User: The target is a bacterial acyl-CoA thioesterase: MKDLKQFPVIFTIPVQWGEMDSFGHVNNVAYFRWCETARVEYLERIGLSASNGPKGLGPIVARIECNYRKPITYPDTVHVGAKVTRIGNSSFEMEHAIYTDALGLVADASSTLVVVDYGAGRSMPVPEAVRSAIRDLEKRDL

The starting binder is a nanobody, numbered sequentially along its chain: DVQLQESGGGLVQAGGSLRLSCAASGSINGFTLIGWWRQAPGKEREFVARILGLRSIRLADSVKGRFTISIDSAENTLALQMNRLKPEDTAVYYCFATLLGHYWGQGTQVTVSS

A model of the two together, with the target as the first chain:
């Protein structure tokens, strides 16, 4: 069960009328944008954000998927959780849960992020500082 | 692709104010993150302020209480209001945005004289 309490980062976003498609539901692309927003907040906390500059260390999304459980309509409020579930050598796996005030759990998602040295233009091992930041934020031995 | 263009830089006395503006070629409301970074001579680029998801504002500790970041959706611009400027605020200020990629402006010079 995707309980919001298990997510160290939660981002709250109102549904916009313009996110509705012609079939009367929020378009599936909006769900990915909500996940991206929560992921950016997480990345800032672990030191893998734009704050490192254009030649610094940063992430790239190698894969993302979303399981849509319930359609959403305007008006509503979205709560998106973000957490890391596994740390590999140069990558890590993230999980998201999307809740709304009106509907409860409406979607879940996962992604694979790769650490990139943008100055060198190549992937690199997840730095120990980043690994430690993830472990501290998750309060788990990953 | 996204083009970002800063304006409003210049020379100002310590204690003075400046307002920077960043114009975007695409809709500014579409960015996941948009903000300001700066680079002083001989130093690395550092974070100043950003807006995440059009609502979550963060400012660097060194500028809290003096700088305000905002979006003008009608003009499709990001603004940085800088008050009570200090010589250590002297830097090139860069607009930055994230939307599937990372985009930087060319920068605008802010010089604060003592």

Nothing here is measured; all structures and effects on binding are a model's predictions.

The first design is R58Y in CDR2, where R58 forms a salt bridge with target E44. Is it an improvement over the starting binder?

Reply: No, it's predicted to be a large step backward. No reliable binding arrangement emerges, possibly because tyrosine removes the charge pairing and adds a bulky ring.

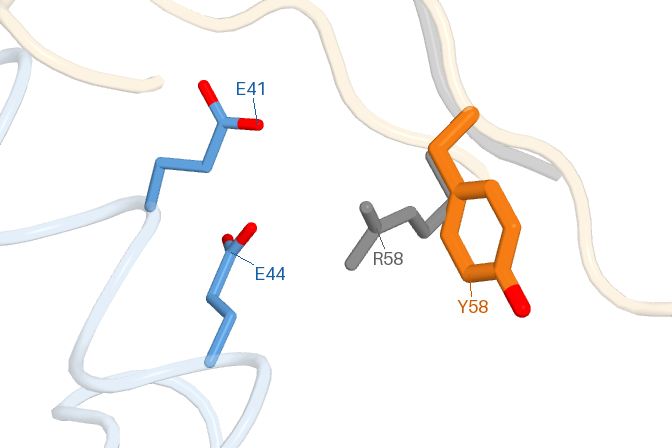
R58Y near target E41 and E44, with the old side chain gray, the new one orange and target residues blue. Here and below, any dashes link polar atoms that lie close in one sampled model; only those that persist from model to model count as bonds in the text.

User: F31 in CDR1 has no consistent target contact. Does F31E make the association less stable?

Reply: Yes, the modelled association is far less stable, and the binder can't be placed with confidence. Direct contacts don't explain this, though F31 may support its own loop.

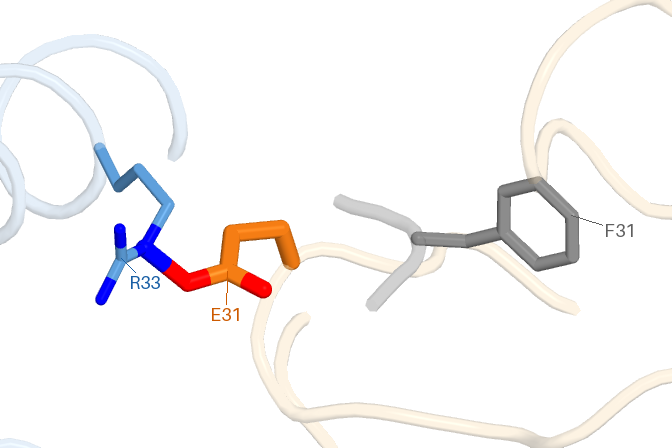
F31E beside target R33.

User: S56 in CDR2 rests against target F11. Would S56M be a stronger or a weaker candidate?

Reply: Weaker, the prediction suggests. Methionine still meets F11, but binder L52 loses its contact with that ring, and binder R55 loses its hydrogen bond to the target's T12 backbone. The longer side chain probably crowds its neighbours.

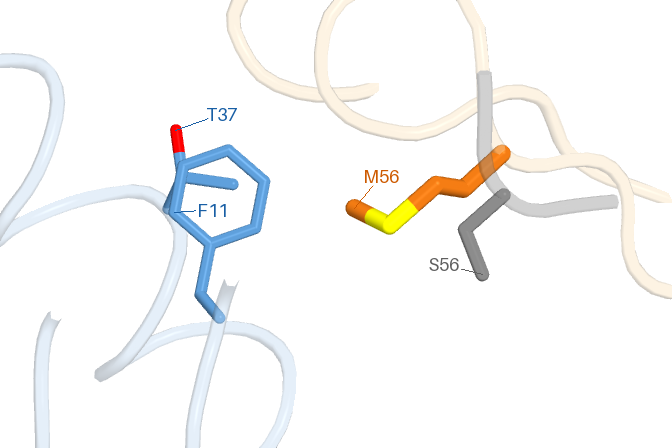
S56M with target F11 and T37.

User: R55 in CDR2 makes that hydrogen bond and touches target P14. Would R55K disrupt binding?

Reply: No, predicted binding looks undisturbed. Lysine keeps the hydrogen bond and loses the P14 contact, which apparently matters little. The starting binder remains the running best.

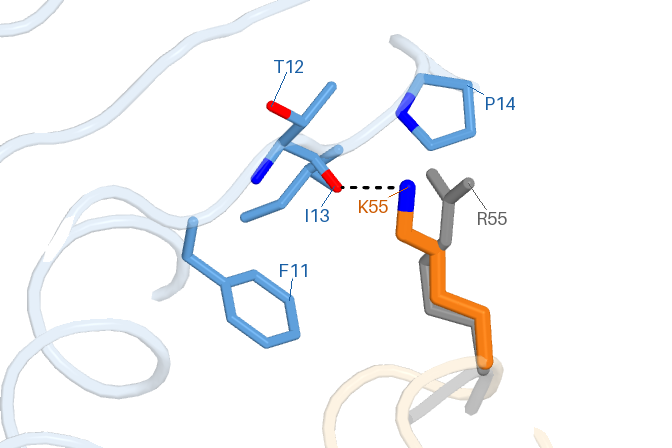
R55K along target F11, T12, I13 and P14.

User: L100 in CDR3 only grazes target E36. Is L100F an improvement over the running best?

Reply: Yes, a predicted improvement, and it becomes the running best. Phenylalanine lies against target V29, F32, R33 and E36, and its backbone hydrogen-bonds to E36. The broad ring likely covers helix surface that leucine cannot.

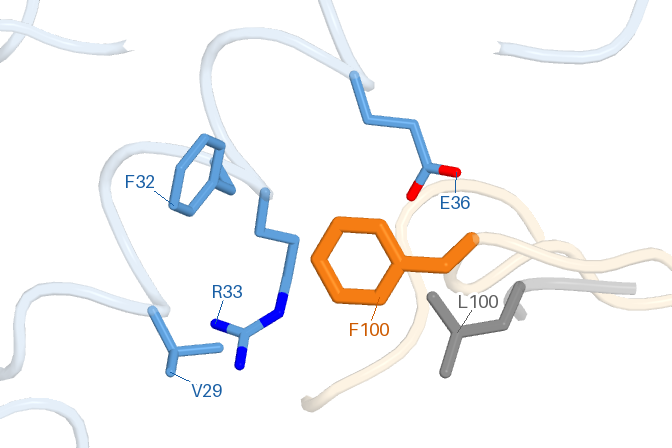
L100F with target V29, F32, R33 and E36.

User: Does F100N, replacing the ring that covers those helix residues, make the association less stable?

Reply: Yes, the computed association becomes less stable. Asparagine holds no lasting target contact, probably being too small and polar for this patch. F100 stays.

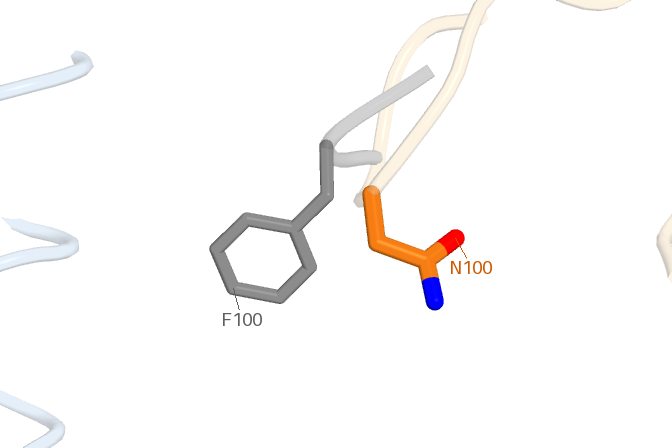
F100N, with the old binder laid onto the new pose.

User: Would R58H, replacing the arginine paired with target E44, be a stronger or a weaker candidate?

Reply: Weaker, as modelled. Histidine doesn't consistently touch the target. Shorter and mostly uncharged, it presumably can't reproduce the salt bridge.

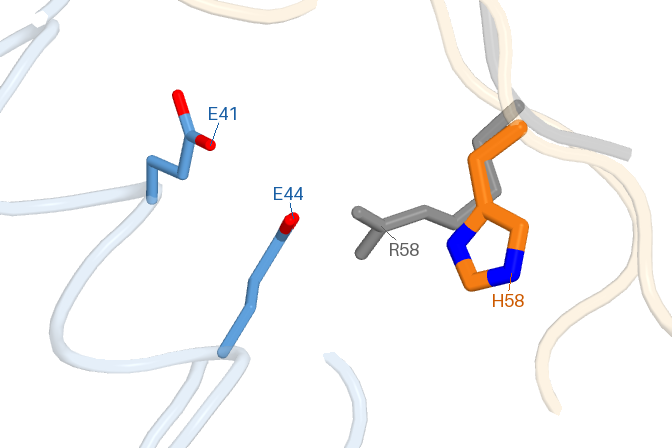
R58H near target E41 and E44.

User: Would S56L, at the serine touching target F11, disrupt binding?

Reply: Yes, severe disruption is predicted, with no dependable placement of the binder. Together with methionine, this suggests there is little room here, even for a hydrophobic group that might otherwise suit F11.

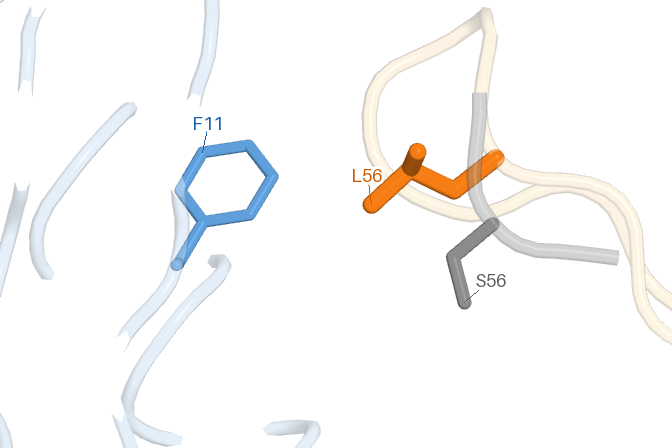
S56L beside target F11.

User: S56P puts proline at that same contact with target F11. Is it an improvement over the running best?

Reply: No, it's a large step backward in the prediction, and no clear complex emerges. Proline is compact, but it restricts the backbone and removes an amide hydrogen, so it may distort CDR2.

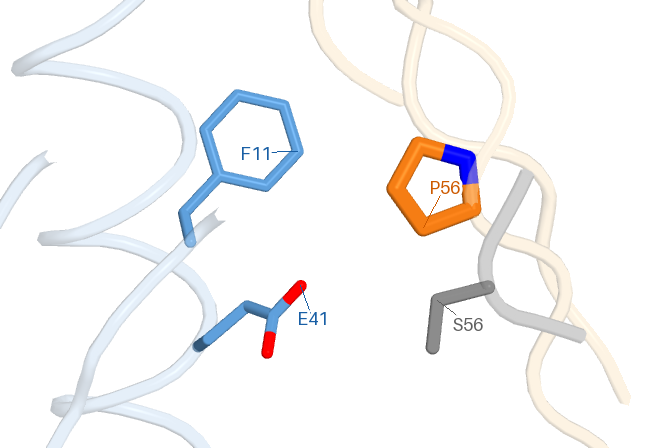
S56P with target F11 and E41.

User: T32 in CDR1 hydrogen-bonds to target E36 and sits against E36 and T37. Does T32Y make the association less stable?

Reply: Yes, it is expected to be much less stable. The binder's position becomes uncertain, so new contacts can't be assigned. Threonine seems to fit closely against the helix, where tyrosine would probably clash.

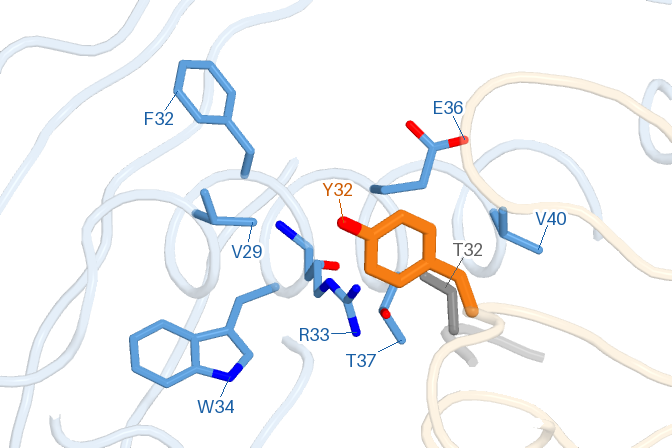
T32Y among target V29, F32, R33, W34, E36, T37 and V40.

User: T98 in CDR3 just brushes target E36 and V40. Would T98I be a stronger or a weaker candidate?

Reply: Much stronger, by the prediction, so T98I joins L100F in the running best. Isoleucine settles against both residues, and binder R55 gains contact with target F11. Isoleucine is branched like threonine but larger and nonpolar, so it likely fills the space beside V40 and the carbon portion of E36.

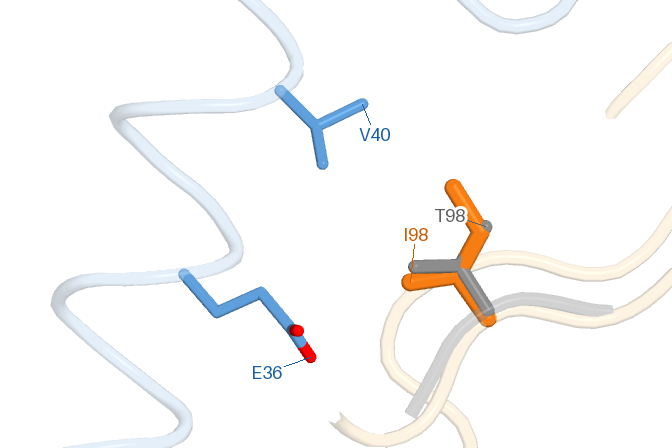
T98I with target E36 and V40.

User: G101 in CDR3 scarcely reaches target E36. Would G101S disrupt binding?

Reply: No, modelled binding looks undisturbed. Serine makes no persistent target contact, so it seems to add nothing, and glycine is kept.

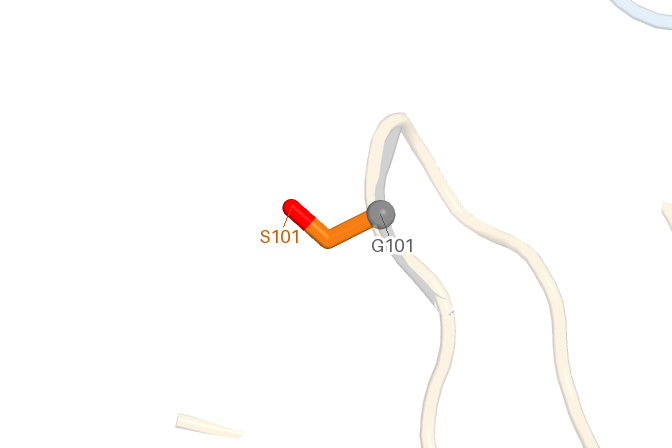
A close-up of G101S.

User: R58E reverses the charge of the residue bridging to target E44. Is it an improvement over the running best?

Reply: No, it's a predicted step backward. Glutamate puts a negative charge close to E44, likely turning attraction into repulsion. Tyrosine, histidine and glutamate all falling short points to the salt bridge's importance.

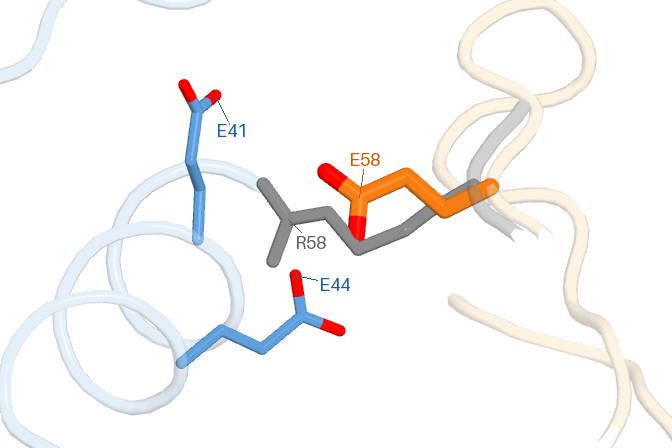
R58E near target E41 and E44.

User: Binder R55 now touches target F11, T12 and P14 and hydrogen-bonds to the T12 backbone. Does R55I make the association less stable?

Reply: No, computed stability is about the same. Isoleucine retains only the F11 contact, and binder W37 loses its packing against target A50. These losses carry no evident cost, suggesting that even the hydrogen bond is dispensable. The running best keeps R55.

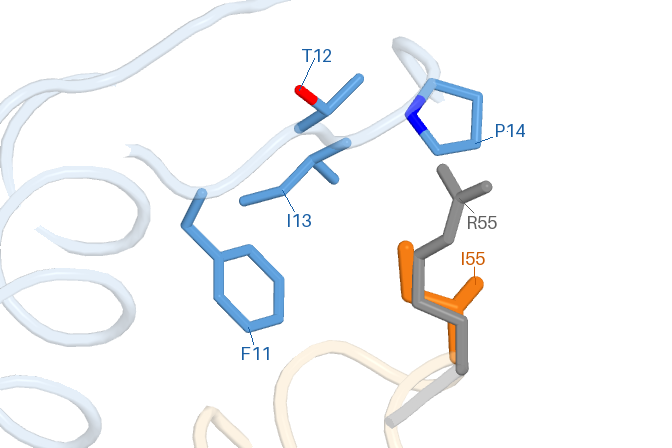
R55I along target F11, T12, I13 and P14.

User: N29 in CDR1 has no regular contact with the target. Would N29S be a stronger or a weaker candidate?

Reply: Neither; it is predicted to be equivalent. The serine's backbone hydrogen-bonds to target Q16, perhaps merely replacing a bond to water. N29S isn't carried forward.

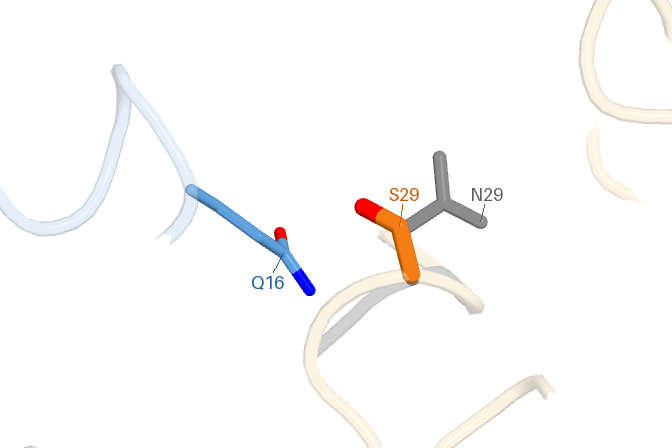
N29S beside target Q16.

User: Binder F100 lies against target V29, F32 and R33, with its backbone hydrogen-bonded to E36. Would F100Y disrupt binding?

Reply: Yes, predicted binding is badly disrupted. Tyrosine keeps only the R33 contact, and binder R55 loses touch with target F11. The added hydroxyl may be hard to accommodate against nonpolar V29 and F32, pushing the ring out of place.

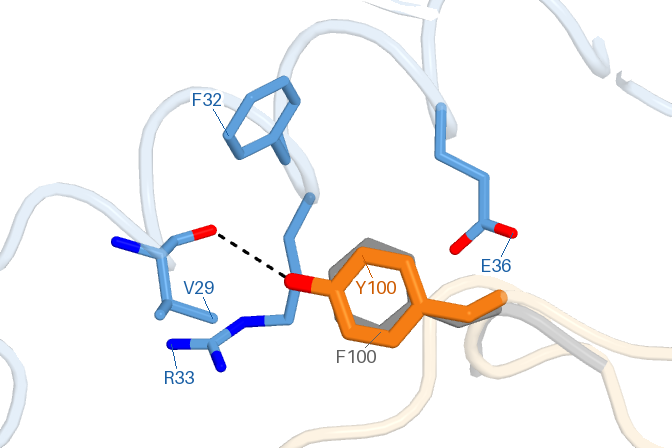
F100Y with target V29, F32, R33 and E36.

User: Which design comes out best overall?

Reply: T98I/L100F, which has a confidently modelled interface and is predicted to bind far better than the starting nanobody: DVQLQESGGGLVQAGGSLRLSCAASGSINGFTLIGWWRQAPGKEREFVARILGLRSIRLADSVKGRFTISIDSAENTLALQMNRLKPEDTAVYYCFAILFGHYWGQGTQVTVSS

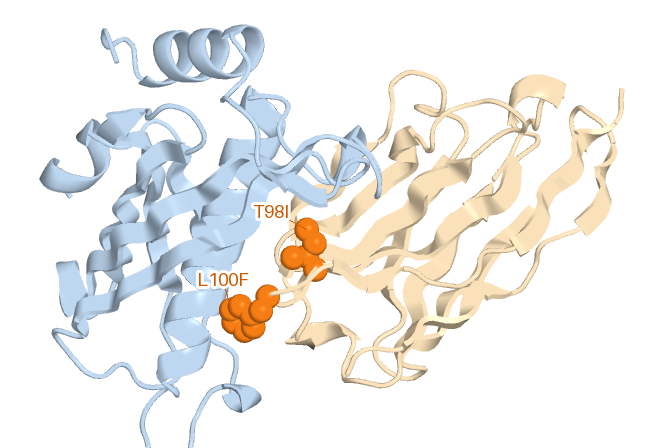
The whole final complex, with the target pale blue, the binder pale orange and the T98I/L100F side chains as orange spheres.

User: What does this target want from a binder?

Reply: The predictions favor well-fitted nonpolar side chains in CDR3: isoleucine at 98 against target E36 and V40, and phenylalanine at 100 against target V29, F32 and R33. They also favor arginine at 58 to pair with target E44, and small residues at two seemingly tight spots: threonine at 32 by target E36 and T37, and serine at 56 by target F11.

Other modelled contacts are untested by replacement. Binder R50 forms salt bridges with target E41 and E44, and binder L52 lies against target F11, T37, V40 and E41. Framework residues W37, R45, F47 and W104 together cover target A50, S51 and P54.

Binder positions 29, 55 and 101 tolerate the replacements tried, without gain. The predictions argue against bulk at 32 or 56, proline at 56, glutamate in place of F31, losing the positive charge at 58, and polar groups at 100, even a single added hydroxyl.